Biochemist: The site on this DUF2288 family protein from Pleionea mixes greasy side chains with charged ones and exposed backbone. How does a nanobody cover the former without stranding the polar groups?

The target reads: MSSDNTPESVTDKLNLETAVVAWAEIERFFAKGQLYIVEQQQDLISTAARVSNDDKSFIEQQLNNKQLFLPTIDWVKQNCQTDTPFWAVVVAPFVFAQKK

The starting nanobody, numbered sequentially rather than by an antibody scheme, reads: QVQLVESGGGLVRTGGSLRLSCAASGSLSSNYIMKWYRQAPGLQREWIATIFRNGYVFYASSVEGRFTGSRENEETVYLYLNNLEPEDTAVYYCEVKDNGKDASYWGQGTQVTVSS

The two are predicted to dock like this:
Amino acid sequence: MSSDNTPESVTDKLNLETAVVAWAEIERFFAKGQLYIVEQQQDLISTAARVSNDDKSFIEQQLNNKQLFLPTIDWVKQNCQTDTPFWAVVVAPFVFAQKK
Amino acid sequence: QVQLVESGGGLVRTGGSLRLSCAASGSLSSNYIMKWYRQAPGLQREWIATIFRNGYVFYASSVEGRFTGSRENEETVYLYLNNLEPEDTAVYYCEVKDNGKDASYWGQGTQVTVSS
């Protein structure tokens, strides 16, 4: 059973662990530099699965292309209010979120 | 239909502890999350904790370090309230946000009163 690290198994697990949260619930992770935003056209769960599997080249490409990014203060001001909903998943110690 | 029942509230002295529980029943989709809130008289409802299906818990800064959320099973969560102060006096509510149905369900609340 300890072999549940296949891409399909990790993806299934992350789908169950994904939740809709308000910005207020994840704002502290932004403040700590532990919140990544997944760009709207990307697949949140697929991205989180690649992170969970330590796919460094995929992650570097996503960051370079701004498909995955650490939000700036300006981005937060333009995109977030207290109750703004996000899909979120935890791949500790990071939170990956995508505007709903 | 989804129903939520909070329990475990009561009267406790400053410095005391309580365990609140929330039990969900009914038809939930496979993608849902349970959250704790509280509301003191005359104030807006305050988010306290979000308990992820994998056991991770997000906390509001006002309670971090004193309150602990946990999941007993798919339908039941707890909120352990420690080192209680009079400002923690409130009705504590549980919410289930069912993402598959795009719906939220709320319990009736459980009263916590902290005396000095």

Structural biologist: Every structure and effect here comes from comparing computed models, not from measurement. Initially, the binder's Phe52, Tyr56 and Phe58 gather around target Val90, while its Lys35 and Thr50 engage target Glu25. Each variant is judged against the parent, the best design so far.

Biochemist: What is the expected effect of p.Tyr59Thr?

Structural biologist: Essentially none on predicted binding, so the parent stays. In CDR2, Tyr59 only grazes target Arg28. Thr59 makes a backbone hydrogen bond to it, apparently worth little alone.

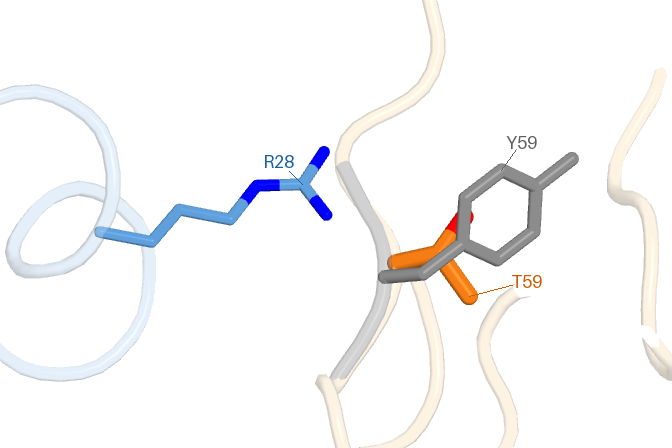
The p.Tyr59Thr site beside target Arg28, with the old side chain gray, the new one orange and target residues blue. Only one of the repeated predictions is pictured each time, with dashes for its possible hydrogen bonds; the description keeps to bonds found in a majority of the models.

Biochemist: Tell me what p.Ser30Leu does to affinity.

Structural biologist: It leaves predicted affinity about unchanged and is not kept. Serine and leucine at this CDR1 position both just brush target Leu16, so the added hydrocarbon probably buries little.

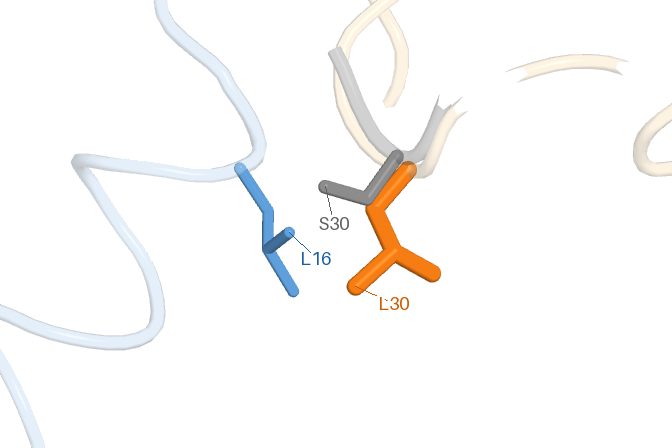
The p.Ser30Leu site with target Leu16.

Biochemist: Which way does binding move with p.Lys35Asn/p.Asn54Met/p.Phe58Lys?

Structural biologist: Sharply downward in the prediction, with no reliable placement of the binder. The parent's Lys35 pairs with target Glu25 and hydrogen-bonds to the Val20 backbone, its Asn54 touches target Glu17, and its Phe58 lies against a patch including target Ile26, Phe29 and Val90. Losing a salt bridge or pushing a charge into that patch could each be costly.

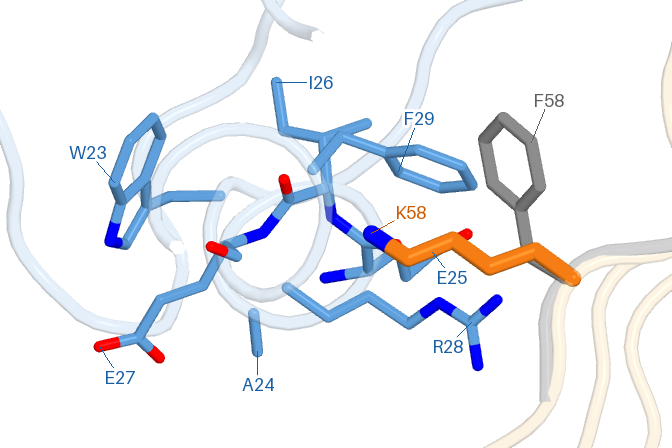
The p.Phe58Lys site, overlaid on the parent's pose, with target Glu25, Ile26 and Phe29.

Biochemist: Does p.Ser30Arg/p.Asn31Tyr/p.Tyr59Thr make a better binder?

Structural biologist: Yes, by prediction, and it becomes the parent. Arg30 now rests against target Leu16. Tyr31 trades asparagine's hydrogen bonds to the backbone of target Asn15 and Thr18 for contact with Asn15 and Leu16, while binder Asn99 picks up the Thr18 backbone. Thr59 again bonds to target Arg28. Since it did little alone, I suspect the larger CDR1 side chains help by covering that helix.

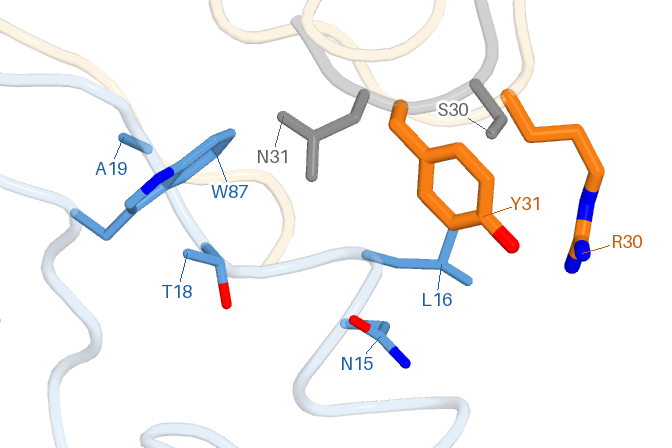
The p.Ser30Arg and p.Asn31Tyr sites with target Asn15, Leu16 and Thr18.

Biochemist: Does binding go down with p.Tyr56Leu?

Structural biologist: Yes, it is predicted to go down, so this parent keeps tyrosine. The CDR2 ring spans target Val90 and Ala92, whereas leucine reaches only Val90. Binder Arg53 also loses target Glu17, and binder Lys35 gains contact with target Glu25 as Phe58 loses it. Reduced coverage may matter in this setting.

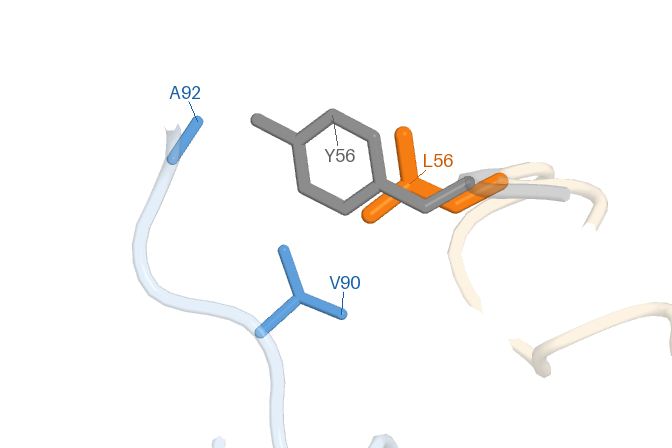
The p.Tyr56Leu site with target Val90 and Ala92.

Biochemist: After p.Arg30Ile/p.Phe52Ile/p.Tyr56Arg, does it bind more or less avidly?

Structural biologist: Far less avidly, the model suggests, and no trustworthy pose emerges. The parent's Arg30 covers target Leu16, while its Phe52 and Tyr56 cover target Ala19, Val90 and Ala92. Removing both rings and bringing a charge to that nonpolar surface may be too much, though blame cannot be divided.

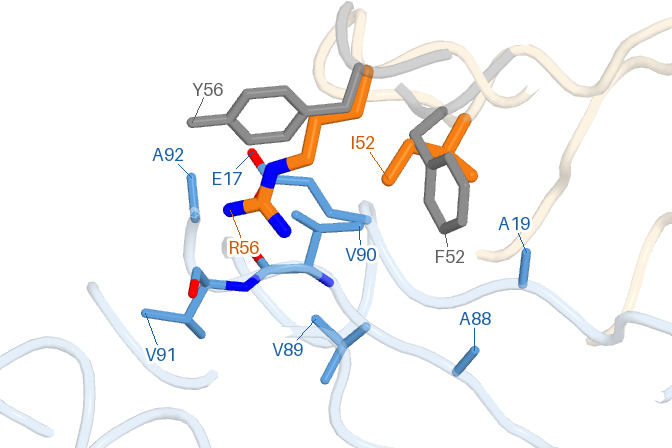
The p.Phe52Ile and p.Tyr56Arg sites, overlaid on the parent's pose, with target Ala19, Val90 and Ala92.

Biochemist: What should we expect from p.Phe52Tyr/p.Asn54Arg/p.Phe58Tyr?

Structural biologist: It is expected to diminish binding greatly, leaving the pose uncertain. Both of the parent's phenylalanines meet nonpolar target side chains, where added hydroxyls might lack partners. Arginine also replaces the compact Asn54, which hydrogen-bonds to target Glu17. Any of these could be responsible.

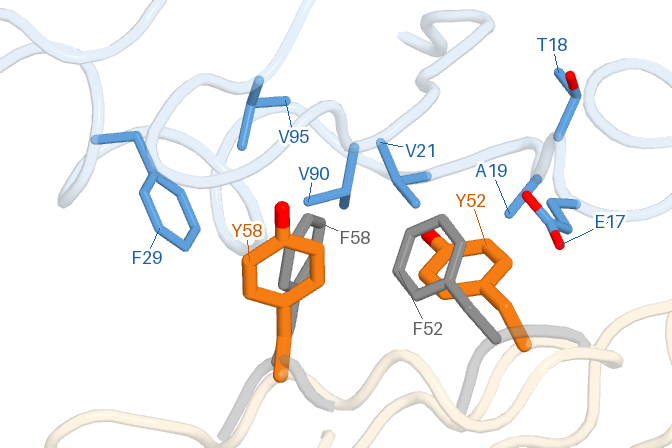
The p.Phe52Tyr and p.Phe58Tyr sites, overlaid on the parent's pose, with target Ala19, Phe29 and Val90.

Biochemist: What does p.Ile33Thr/p.Lys97Arg do to affinity?

Structural biologist: It raises predicted affinity, giving a new parent. In CDR1, Thr33 keeps isoleucine's contact with target Ala19 and adds a hydrogen bond to the Thr18 backbone. In CDR3, Arg97 lies against target Val20 as lysine did, though near the like-charged target Lys100. A small hydroxyl suits exposed backbone, but neither substitution is isolated.

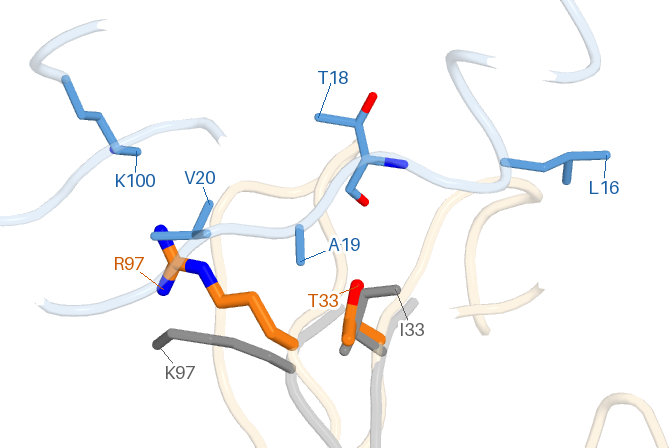
The p.Ile33Thr and p.Lys97Arg sites with target Thr18, Ala19, Val20 and Lys100.

Biochemist: In which direction does p.Arg30Tyr/p.Tyr31Ile/p.Tyr56Leu take binding?

Structural biologist: Steeply downward, as modelled. In this parent, Arg30 makes a salt bridge and Tyr31 a hydrogen bond with target Asp12, and both vanish. Tyr30 still meets target Leu16, but Ile31 retains only Asn15, and Leu56 gives up target Ala92. Abandoning the carboxylate is a plausible cause.

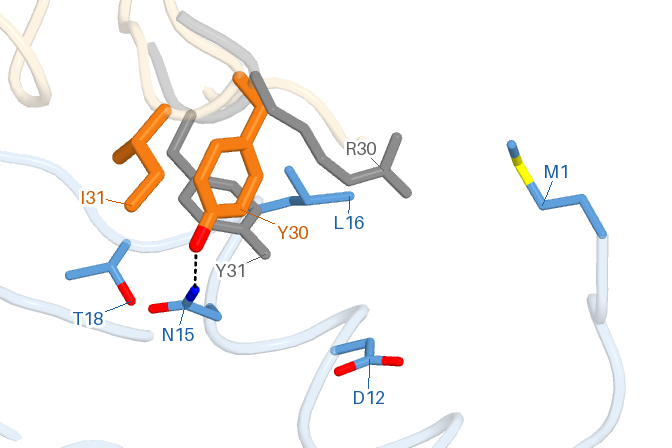
The p.Arg30Tyr and p.Tyr31Ile sites with target Asp12, Asn15 and Leu16.

Biochemist: Is it a better binder with p.Gly100Ala?

Structural biologist: No, it is predicted to be much the same, and the parent stands. Neither residue at this CDR3 position touches the target consistently. A few contacts appear elsewhere, including binder Phe58 with target Val21, without evident benefit.

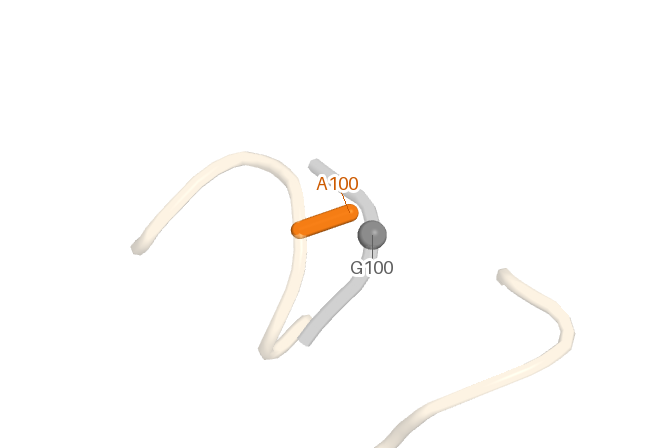
The p.Gly100Ala site, with no target residue near enough to draw.

Biochemist: On the present parent, does p.Tyr56Leu send binding down?

Structural biologist: No, predicted binding goes up instead, and Leu56 is carried forward. Leucine again holds target Val90 and releases Ala92, while binder Phe52 loses target Val90 and Phe58 loses target Val95. Those contacts do not explain a gain. The same substitution hurt before Thr33 and Arg97 arrived, so its effect seems to depend on background.

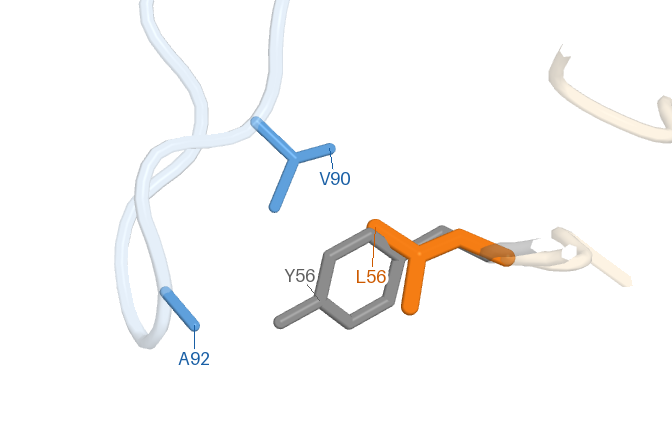
The p.Tyr56Leu site in the Thr33/Arg97 background, with target Val90 and Ala92.

Biochemist: More or less avid with p.Asn54His?

Structural biologist: Much less avid, by prediction. Asn54 in CDR2 rests against target Glu17; histidine keeps that contact and adds hydrogen bonds, one through backbone. The contacts fail to account for the drop, and they caution against equating extra bonds with improvement.

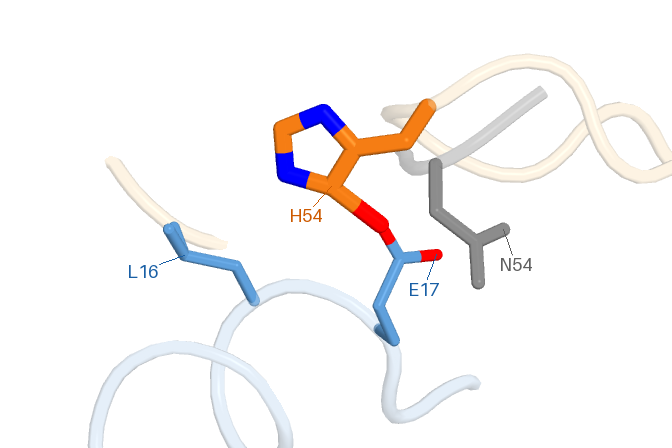
The p.Asn54His site with target Leu16 and Glu17.

Biochemist: What is the expected effect of p.Tyr31Gln/p.Leu56Pro/p.Asn99Asp?

Structural biologist: It is expected to diminish binding. Gln31 merely skims target Leu16, and neither it nor binder Arg30 holds target Asp12. Pro56 still meets target Val90. Asp99 keeps target Trp87 but shifts its backbone partner from Thr18 to Val20, which binder Arg97 leaves. The loosened CDR1 grip may outweigh the new contacts.

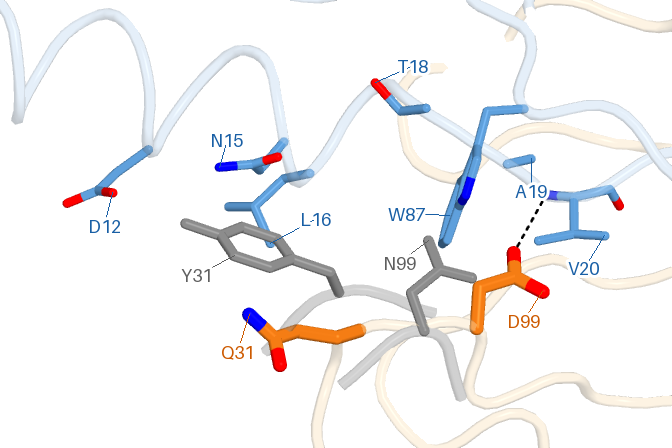
The p.Tyr31Gln and p.Asn99Asp sites with target Asp12, Leu16, Val20 and Trp87.

Biochemist: Tell me what p.Phe52His does to affinity.

Structural biologist: It lowers predicted affinity drastically, and the binder finds no dependable position. Phe52 sits against Ala19 on a target strand. Histidine is also a flat ring, but smaller and polar, so I infer that this spot wants a fully nonpolar one. Here a single substitution is enough.

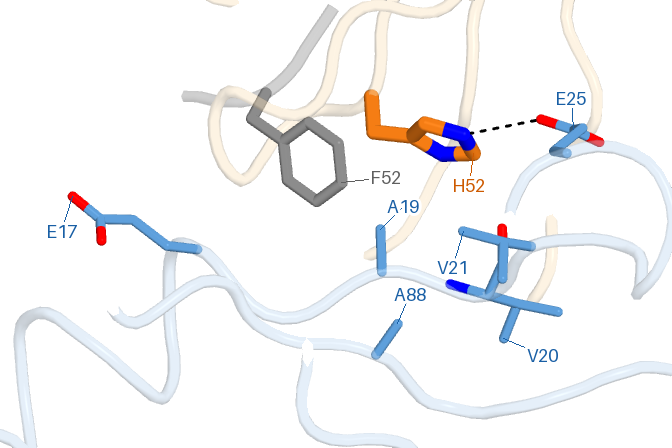
The p.Phe52His site with target Glu17, Ala19 and Val21.

Biochemist: Which way does binding go for p.Thr33Tyr/p.Asn99Trp?

Structural biologist: Far downward in the calculation. Tyr33 extends from target Ala19 to Val20, bonding to its backbone, and Trp99 preserves asparagine's contacts with target Thr18 and Trp87. However, binder Tyr31 loses its bond to target Asp12, and binder Arg97 leaves target Val20. Two bulky rings may displace their neighbors.

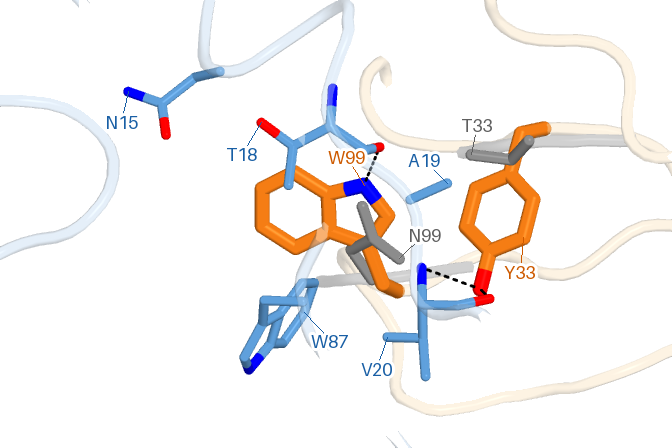
The p.Thr33Tyr and p.Asn99Trp sites with target Thr18, Ala19, Val20 and Trp87.

Biochemist: Does p.Phe52Asp/p.Arg97Val improve the binder?

Structural biologist: No, it is predicted to be far worse, with no credible pose. A carboxylate replaces the ring against target Ala19, near acidic Glu17, and valine shortens the side chain that reached target Val20. Given the histidine result, I suspect binder position 52, without clearing 97.

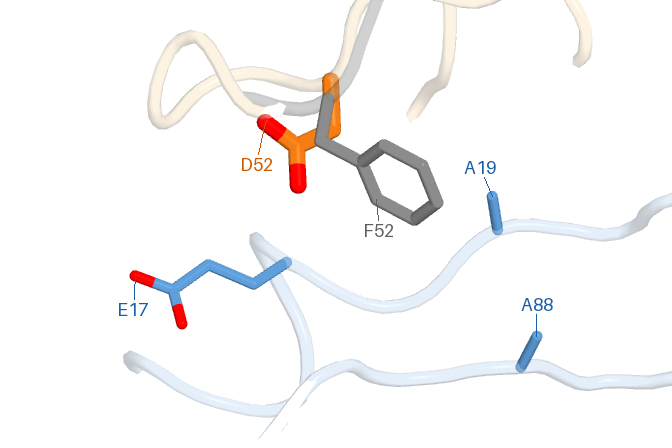
The p.Phe52Asp site, overlaid on the parent's pose, with target Glu17, Ala19 and Ala88.

Biochemist: Does binding fall after p.Tyr31Trp/p.Tyr32Gly/p.Thr50Ser?

Structural biologist: Yes, it is computed to fall a long way. Ser50 preserves threonine's hydrogen bond to target Glu25. But Trp31 has no lasting hold where tyrosine met target Asp12, Asn15 and Leu16, Gly32 loses a glancing contact with Leu16, and binder Arg30 loses its salt bridge. CDR1 seems to disengage, perhaps through tryptophan's bulk or glycine's flexibility.

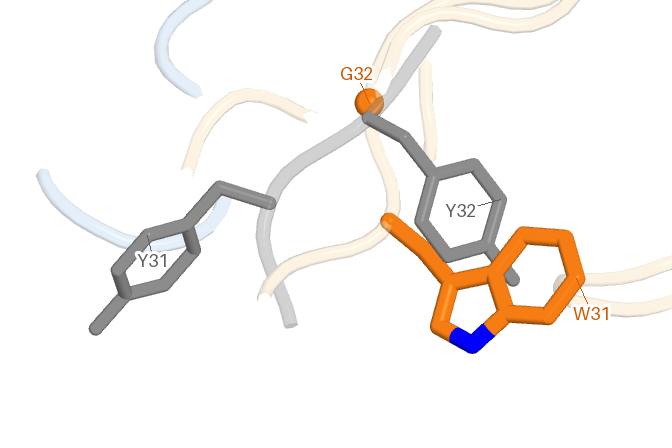
The p.Tyr31Trp and p.Tyr32Gly sites, with the parent overlaid on the variant's pose and no target residue near enough to draw.

Biochemist: After p.Thr33Ile/p.Phe52Tyr/p.Asn54Tyr, is binding more or less avid?

Structural biologist: Far less avid, the prediction says, and the pose is unresolved. The parent's Thr33 and Phe52 share target Ala19, and its Asn54 meets target Glu17. Earlier parents accommodate Ile33, so the tyrosines are likelier culprits, possibly through crowding.

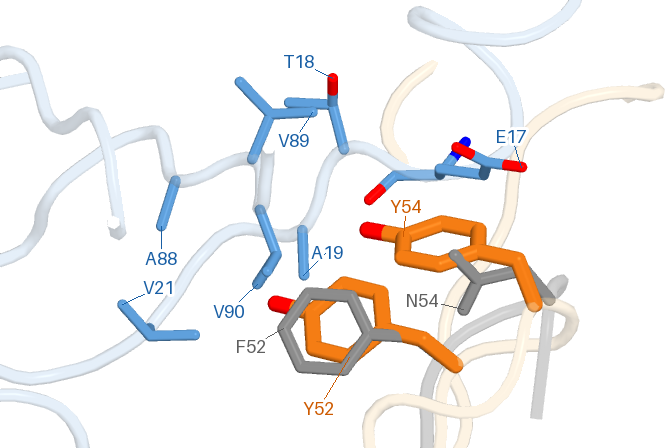
The p.Phe52Tyr and p.Asn54Tyr sites, overlaid on the parent's pose, with target Glu17, Ala19 and Val90.

Biochemist: Which design comes out best overall?

Structural biologist: The one carrying p.Ser30Arg/p.Asn31Tyr/p.Ile33Thr/p.Tyr56Leu/p.Tyr59Thr/p.Lys97Arg. It is predicted to bind far better than the start, with a confidently modelled interface.

Its sequence is: QVQLVESGGGLVRTGGSLRLSCAASGSLSRYYTMKWYRQAPGLQREWIATIFRNGLVFTASSVEGRFTGSRENEETVYLYLNNLEPEDTAVYYCEVRDNGKDASYWGQGTQVTVSS

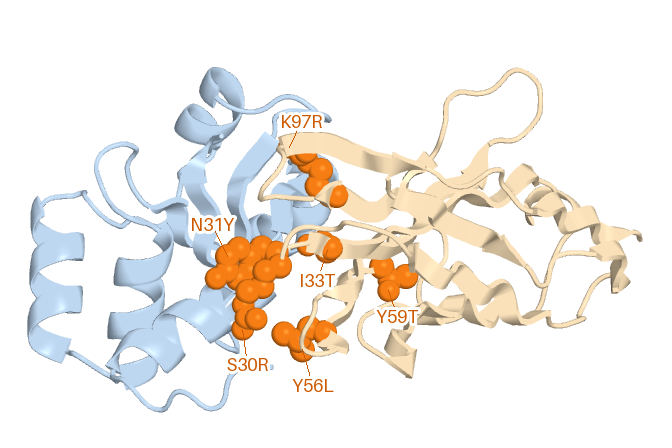
The final complex, with the target pale blue, the binder pale orange and side chains that differ from the start as orange spheres.

Biochemist: So what does this target want from a binder?

Structural biologist: The predictions favor a nonpolar center with well-fitted polar edges. The binder's Phe52 covers target Ala19, and its Phe58 covers target Ile26, Phe29 and Val90. Leucine at binder position 56 also suits Val90, but only once Thr33 and Arg97 are present.

Around that center, they favor the binder's Arg30 and Tyr31, offering charge and a hydroxyl to target Asp12 while covering Leu16. Small Thr33 sits by target Ala19, long Arg97 reaches target Val20, and Asn99 bonds to the target Thr18 backbone. The binder's Lys35 and Thr50 satisfy target Glu25, and its Glu64 pairs with target Arg28. Most of these preferences rest on grouped substitutions or contacts alone.

The clearest warnings are against replacing binder Phe52 or Asn54: histidine alone at either is predicted to be very damaging, and every other variant altering them also fares badly. The models likewise discourage loosening the hold on target Asp12, or putting large rings at binder positions 33 and 99 together.